The target was VapC, a bacterial ribonuclease. The site was an arginine-rich surface made up of a helix, the loop following it, and neighboring loops and strands, and the binder was an antibody Fv.

Target sequence: MNLLLDTHVWIWSVGSPDRVSTRARAALLKPRNTVALSPVSIWEALLLAEKGRVELAPDPWWWIRSALATWPMRELPLTHEVALRSRSVRLPHDDPADRFIAATAMVHGFTLVTADRTLLECPDIRVLPAT

Starting antibody: VH: QVQLVQSGAEVKKPGASVKVSCKASGYIFTEYEIEWVRQAPRQGLEWMGEIQPPDDPPRLNQKFKDRVTMTRDTSTSTVYMELSSLRSEDTAVYYCARGNDDDALVYWGQGTLVTVSS VL: DIVMTQTPLSLSVTPGQPASISCRSSQSLSYWDGITWLYWYLHKPGQPPQLLIYELSNRASGVPDRFSGSGSGTDFTLKISRVEAEDVGVYYCMQDLNLPDTFGGGTKVEIK

This is the structural model for those sequences.
């Protein structure tokens, strides 16, 4: 499988792996599978830390660089096509990060690993529950 | 409903090539890998490779890497498997298959018999 | 490549009797936390392969409960509690932990 992490699943997988289900962790660690991350998730992680919603010690920039060095993942780029499709993906909310990440999964044909109910119910993408 | 419909049986000479098509319907074509499995009359099942969505290079079994090409046409929802330098041992039924949400191969094409004879 | 070894090569079974098929892998099929990437397929001549069991012990949709998968580590078993005429064919174990995906050599099940 080709797996795209949403932002919280990435943060949990690195720092709090017990928050990810046994099945999702097994899929993420399976050598056959490709695991990827969007640049939007890096931007969102910085925003969440700024808002105090996550703690990225010792500081967010260092944490993110260390996490990427320790667990290299494929980068799925934010292309013109992803940006265009972000406004057509069928989500009930206008959260920009969710729309870009869902569009990234749709355009690149990746399965989105998420715990967010609205993303799990999106008809335009393949999903794997993180919890 | 998910369907995979393959091209018809082929008879080839040793050294020729064969190109088998697999037309997918009933799902979003770019969301799932399509895998190729063959079964020779005296041999077991053998995984040949998979074509990844969407523009990623196919992942091929090293046994076939120099002889097999896998391509797709998103506009027709069709994948292709081409096997070159055919030998009598390549006589087999060739299947395309797609996984379910647990990535287990549940959906299979009807199979394409390729016969390699002198 | 992960080598999958099946025994026996064939079984001849009286209808209504149990059957058991063994599969052994050259390495563990559980990479982390107990998910085992082992599958069982039934291949009947003239038909595509049919998924019976996925991820060690889960029956595929529409597969009767007389089929069960079990095992751990490198040793796996498919059991048919009561063999019926429709169960005739060649059974394959398969792994998709590492590329390439590999199948066992097959076990032919026949009715006596």
């Amino acid at each position: 499988m080709n797996l795209l992490l949403d932002t919280h699943v990435w943060i949990w997988s690195v720092g709090s792996p017990d928050r990810v289900s046994t099945r999702a962790r097994a899929a993420l660690l399976k050598p056959r599978n490709t695991v990827a991350l969007s640049p939007v998730s890096i931007w969102e992680a910085l925003l969440l830390a700024e808002k105090g919603r996550v703690e990225l010690a010792p500081d967010p920039w260092w944490w993110i660089r260390s996490a990427l060095a320790t667990w290299p993942m494929r980068e799925l780029p934010l292309t013109h096509e992803v940006a265009l499709r972000s406004r057509s993906v069928r989500l009930p909310h206008d959260d920009p990060a969710d729309r870009f990440i869902a569009a990234t999964a749709m355009v690149h044909g990746f399965t989105l690993v998420t715990a967010d109910r609205t993303l799990l119910e999106c008809p335009d993408i393949r999903v794997l529950p993180a919890t | 409903q998910v369907q995979l419909v393959q091209s018809g049986a082929e008879v080839k000479k040793p050294g020729a090539s064969v190109k088998v098509s697999c037309k997918a319907s009933g799902y979003i074509f770019t969301e799932y890998e399509i895998e190729w499995v063959r079964q020779a009359p005296r041999q077991g099942l053998e995984w040949m490779g998979e074509i990844q969505p969407p523009d990623d290079p196919p992942r091929l079994n090293q046994k076939f890497k120099d002889r097999v090409t896998m391509t797709r046409d998103t506009s027709t929802s069709t994948v292709y498997m081409e096997l070159s330098s055919l030998r009598s041992e390549d006589t087999a039924v060739y299947y395309c298959a797609r996984g379910n949400d647990d990535d287990a191969l549940v959906y299979w094409g009807q199979g394409t018999l390729v016969t390699v004879s002198s | 490549d992960i080598v999958m070894t099946q025994t026996p090569l064939s079984l001849s079974v009286t209808p209504g009797q149990p059957a058991s098929i063994s599969c052994r892998s050259s390495q563990s099929l559980s990479y982390w936390d107990g998910i085992t990437w082992l599958y069982w397929y039934l291949h009947k001549p003239g038909q595509p392969p049919q998924l019976l069991i996925y991820e060690l012990s889960n029956r595929a949709s529409g597969v009767p409960d007389r089929f069960s998968g079990s095992g751990s580590g490198t040793d796996f078993t498919l059991k048919i509690s009561r063999v019926e005429a429709e169960d005739v064919g060649v059974y394959y174990c398969m792994q998709d932990l590492n590329l390439p995906d590999t199948f066992g050599g097959g076990t032919k099940v026949e009715i006596k």

No affinities were measured, so every structure and outcome here is a prediction. Numbering runs sequentially along each chain, without an antibody scheme. Antibody residues are marked heavy or light, and all others belong to VapC. Each mutant was compared with the parent sequence, meaning the best design up to that point.

Heavy D102L replaced a CDR-H3 aspartate that formed a salt bridge with the target's Arg23. The predicted effect was strongly positive, and this mutant became the parent sequence. The leucine only grazed Arg23, so its contacts did not explain the gain.

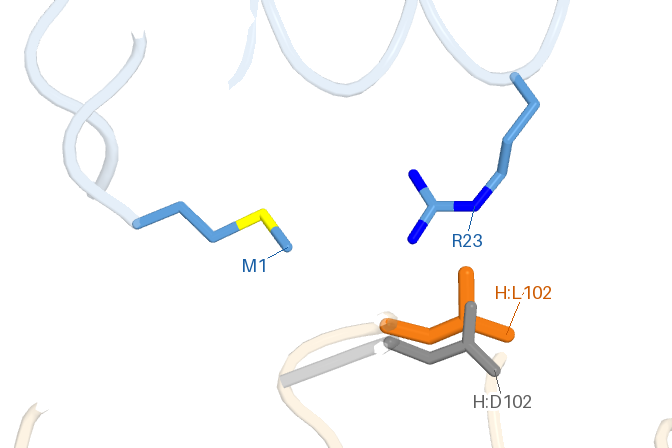
Heavy D102L near Met1 and Arg23, with the old side chain gray, the new one orange and target residues blue. Here and below, any dashes link polar atoms that lie close in one sampled model; the discussion ignores those that don't recur across predictions.

Light W37H changed a CDR-L1 tryptophan that lay against Arg23, Ala26 and Lys30. By the model, this mutant was far less likely to bind, and it was dropped. It could not be placed reliably on the target. Histidine was probably too small and polar to cover the helix as the indole had.

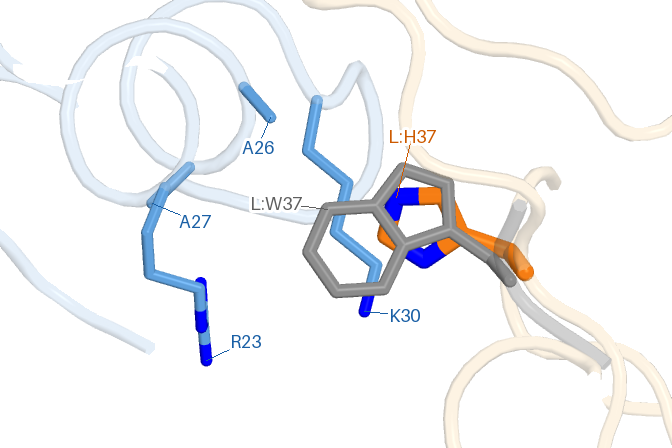
Light W37H laid onto the earlier design's pose, with target Arg23, Ala26, Ala27 and Lys30.

In CDR-H2, heavy D56Y replaced an aspartate paired with Arg74. The replacement was predicted to be harmless but no help, so aspartate stayed. Tyrosine rested against Arg74 and Phe110 and hydrogen-bonded to His108, apparently an even trade for the salt bridge.

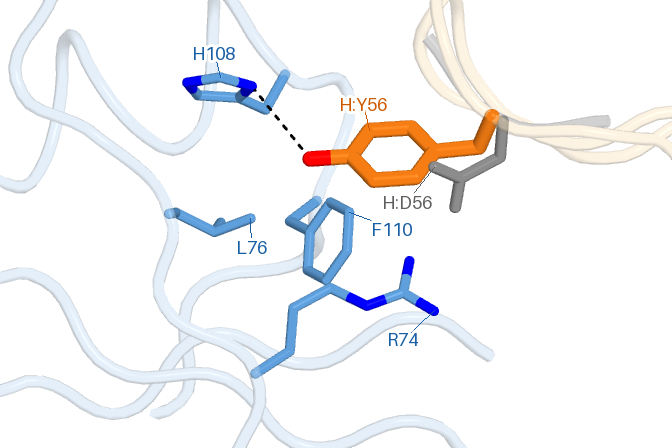
Heavy D56Y with target Arg74, Leu76, His108 and Phe110.

Heavy D101G removed a CDR-H3 side chain that only brushed Met1 and Arg126. The predicted effect was strongly negative, and the parent sequence stood. Glycine made the same marginal contacts, while heavy Leu102 gained packing against Met1. The cause may have lain in the loop itself, which glycine could have made too flexible.

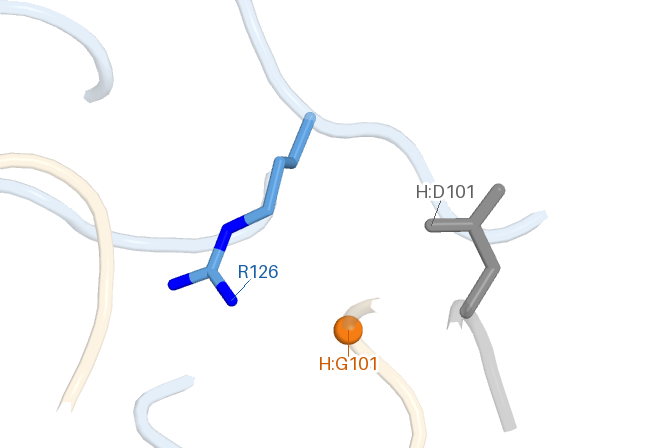
Heavy D101G beside target Arg126.

Heavy P54N exchanged a CDR-H2 proline that made glancing contact with Val107, His108 and Gly109. This mutant was expected to be a stronger binder and was carried forward. Asparagine packed against His108 and hydrogen-bonded to its backbone. Heavy Arg59 also gained hydrogen bonds to Asn2 and Thr34, although heavy Pro53 lost its packing against Gly109 and heavy Asp103 its bond to Met1. A polar side chain plausibly suited the exposed backbone here.

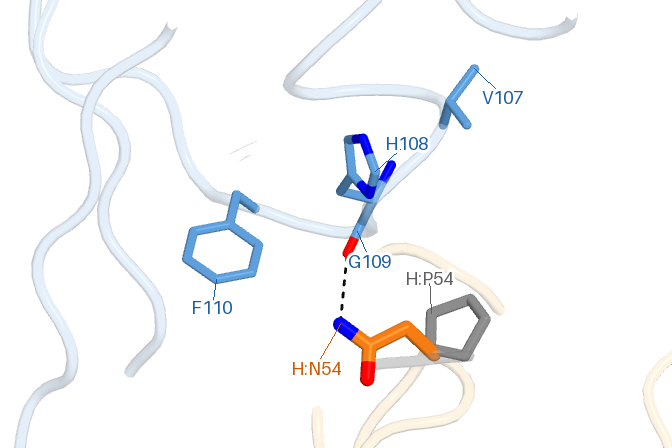
Heavy P54N with target Val107, His108, Gly109 and Phe110.

Light W32D put an acid in place of a CDR-L1 tryptophan that covered Arg25 and Leu29. The prediction hardly moved, and tryptophan was retained. Aspartate formed a salt bridge with Arg25 and still touched Leu29, so charge pairing seemed to compensate for the lost aromatic surface.

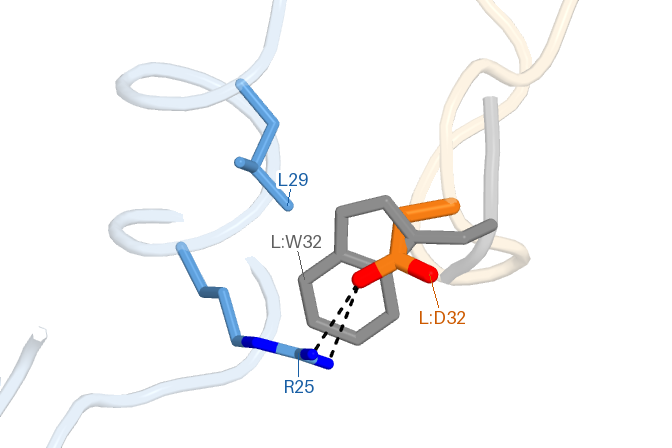
Light W32D with target Arg25 and Leu29.

Light D96R reversed a charge in CDR-L3, where aspartate held Lys30 through a salt bridge and a backbone hydrogen bond and leaned on Arg32. The replacement was predicted to be very harmful and was rejected. The antibody adopted a different pose, with the new arginine close to Lys30 and Arg32, which presumably repelled it.

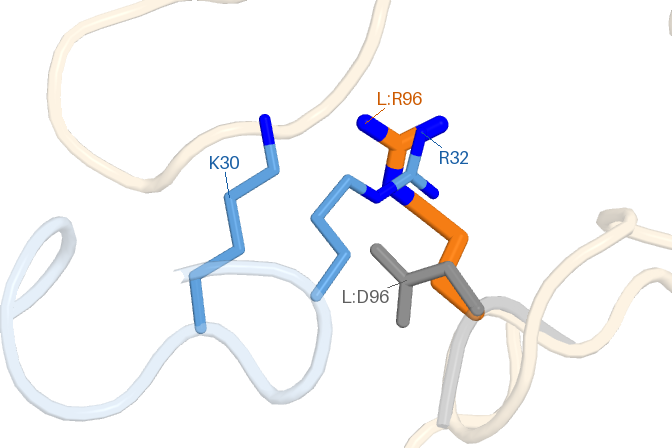
Light D96R with target Lys30 and Arg32, the old binder laid onto the new pose.

Light D33E lengthened a CDR-L1 acid that scarcely reached Thr22. Its predicted effect was neutral, and it was not kept. Glutamate found no consistent partner, suggesting that neither acid contributed much directly.

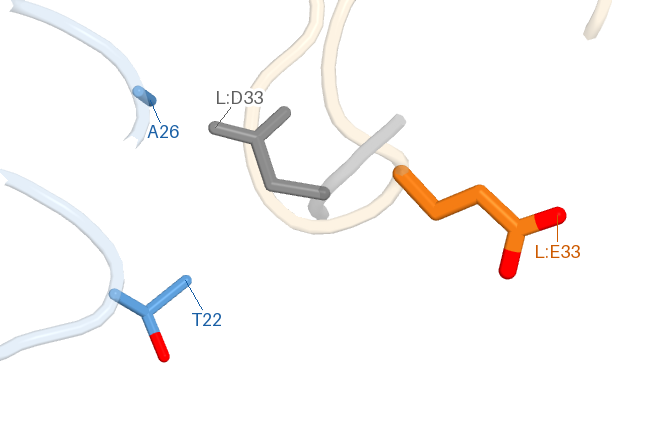
Light D33E near target Thr22 and Ala26.

Heavy E33Y replaced the CDR-H1 glutamate that formed a salt bridge with Arg126. The mutant was expected to be a weaker binder, so glutamate remained. Tyrosine hydrogen-bonded to Asn2, while heavy Arg59 lost its bonds to Asn2 and Thr34. The new contact probably could not repay the loss of both the charge pair and those bonds.

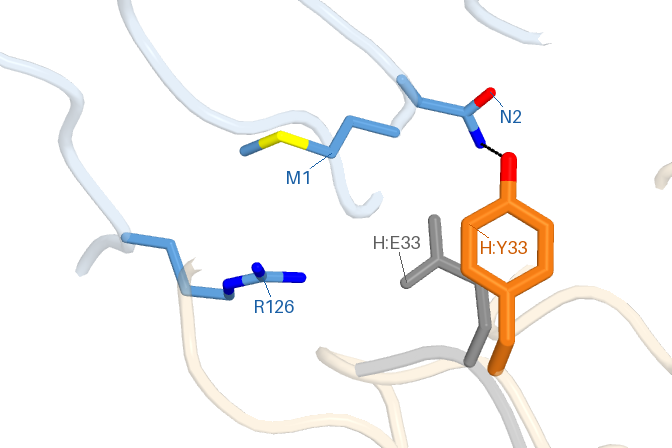
Heavy E33Y with target Met1, Asn2 and Arg126.

Light D96I swapped the aspartate that paired with Lys30 for a branched hydrophobic residue. The model made this mutant much less likely to bind, and it was discarded. The pose changed, and isoleucine only skimmed Pro31 and Arg32. Since a neutral residue also fared badly here, losing the aspartate's hold on Lys30 likely mattered apart from any repulsion.

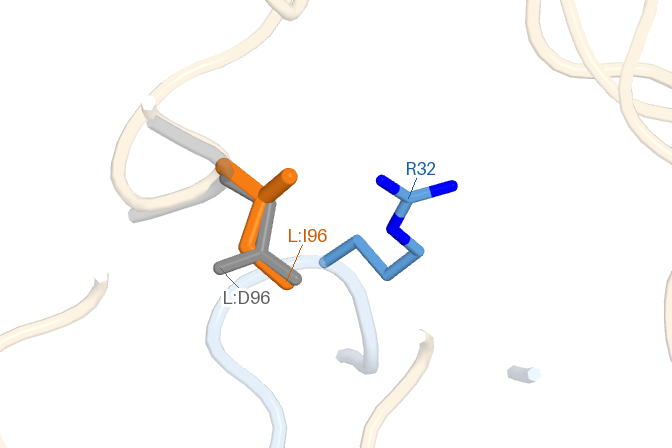
Light D96I with target Arg32, the old binder laid onto the new pose.

Light D101P altered another CDR-L3 aspartate, this one bridged to Arg32. A large negative effect was predicted, leaving the parent sequence unchanged. Proline made little contact with Arg32, and although light Asp96 picked up a salt bridge to that arginine, light Leu97 lost its backbone hydrogen bond to it. Proline may have distorted the loop as well as removing a charge.

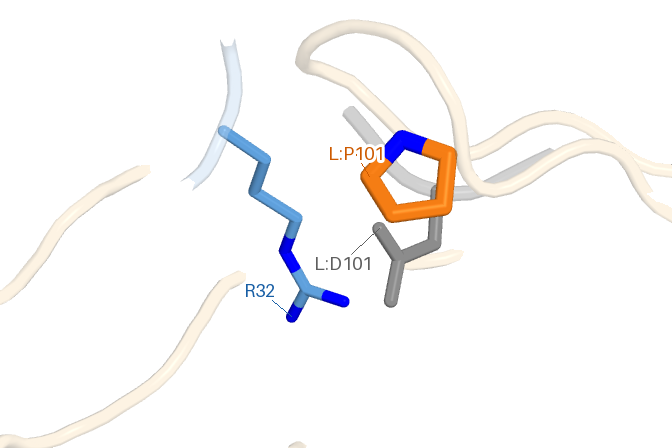
Light D101P beside target Arg32.

Heavy E50W put tryptophan in place of a CDR-H2 glutamate that also paired with Arg32. It was predicted to be harmful and was set aside. The indole lay against Arg32, which gained a salt bridge with heavy Asp103 but lost the hydrogen bond from heavy Arg59 to its backbone. Bulk seemed a poor substitute for a carboxylate in this acidic cluster.

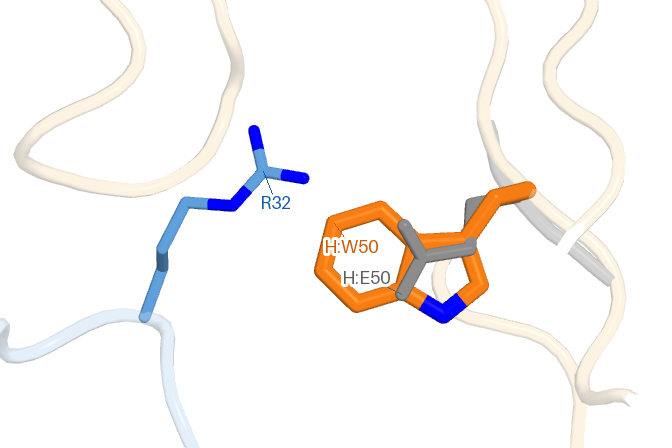
Heavy E50W beside target Arg32.

Light I35V trimmed a CDR-L1 isoleucine that sat against Arg23 and Ala26. The mutant was about as likely to bind, by the model, and isoleucine stayed. Valine kept both contacts, so the extra carbon appeared dispensable.

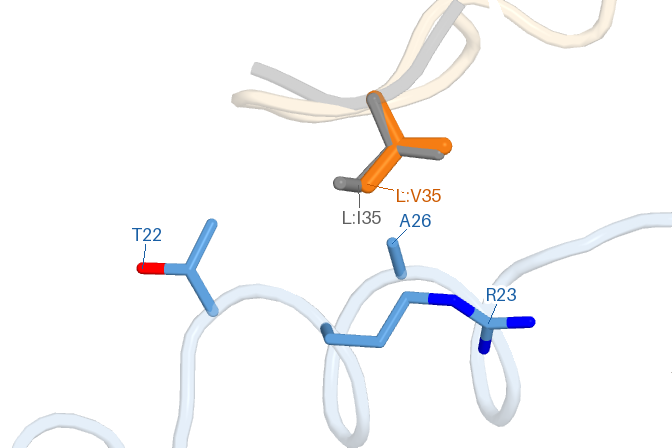
Light I35V with target Thr22, Arg23 and Ala26.

Heavy E31F replaced a CDR-H1 glutamate that touched Ile125 and Arg126 without forming a salt bridge. The replacement was predicted to be helpful and joined the parent sequence. Phenylalanine spread across Asp124, Ile125 and Arg126, with a backbone hydrogen bond to Arg126. Among other shifts, heavy Asp101 moved its salt bridge from Arg126 to Arg23, and heavy Leu102 packed against Met1. A ring probably suited a position used for packing, and removing an acid near Asp124 may also have helped.

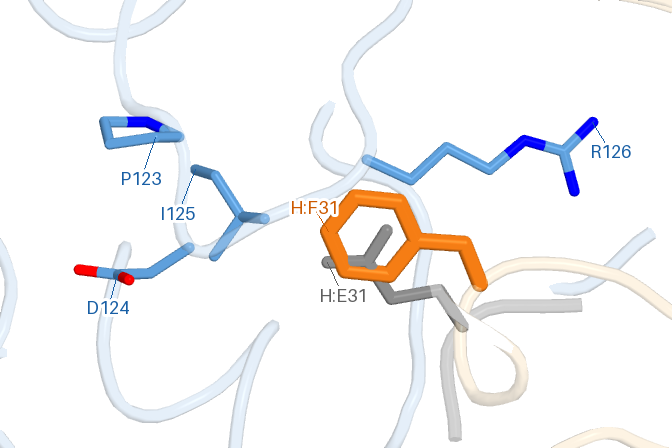
Heavy E31F with target Pro123, Asp124, Ile125 and Arg126.

Light L97V shortened a CDR-L3 leucine that contacted Pro31 and shared a main-chain hydrogen bond with Arg32. The predicted effect was negligible, and leucine was retained. Valine preserved both interactions, though light Tyr31 lost contact with Leu29. A bond between backbones would plausibly tolerate such a modest side-chain change.

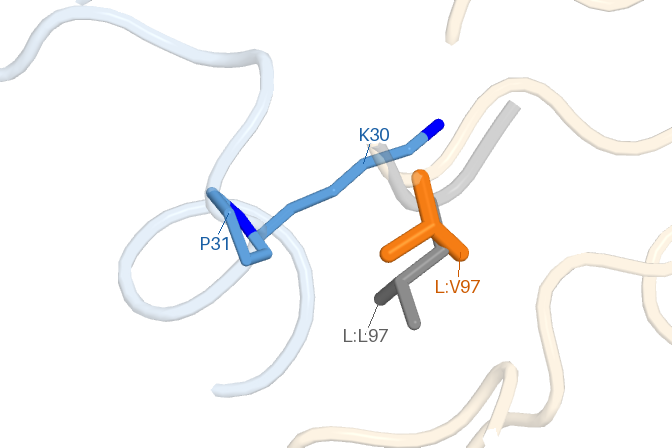
Light L97V with target Lys30 and Pro31.

The best design of the series combined heavy D102L, P54N and E31F with an unchanged light chain. It was expected to be a far stronger binder than the start, and its interface was modelled with confidence.

Final antibody: VH: QVQLVQSGAEVKKPGASVKVSCKASGYIFTFYEIEWVRQAPRQGLEWMGEIQPNDDPPRLNQKFKDRVTMTRDTSTSTVYMELSSLRSEDTAVYYCARGNDLDALVYWGQGTLVTVSS VL: DIVMTQTPLSLSVTPGQPASISCRSSQSLSYWDGITWLYWYLHKPGQPPQLLIYELSNRASGVPDRFSGSGSGTDFTLKISRVEAEDVGVYYCMQDLNLPDTFGGGTKVEIK

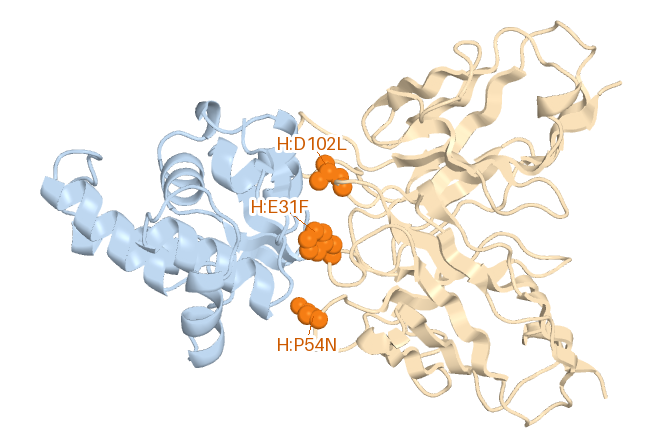
The whole final complex, with the target pale blue, the binder pale orange and side chains that differ from the start as orange spheres.

For a binder to this site, the predictions favored acids facing three basic target residues: light Asp96 for Lys30, heavy Glu50 and light Asp101 for Arg32, and heavy Glu33 for Arg126. Around these they favored a large aromatic at light 37 against the helix, phenylalanine at heavy 31 over Ile125, and a hydrogen-bonding side chain at heavy 54 for the His108 backbone. Acids were not preferred everywhere, since leucine did much better than aspartate at heavy 102.

Heavy 56 and light 32, 33, 35 and 97 each tolerated the one alternative tried. The changes to avoid, by the model, were removing the anchoring acids, putting a positive charge at light 96, shrinking light Trp37 to histidine, and introducing glycine at heavy 101 or proline at light 101.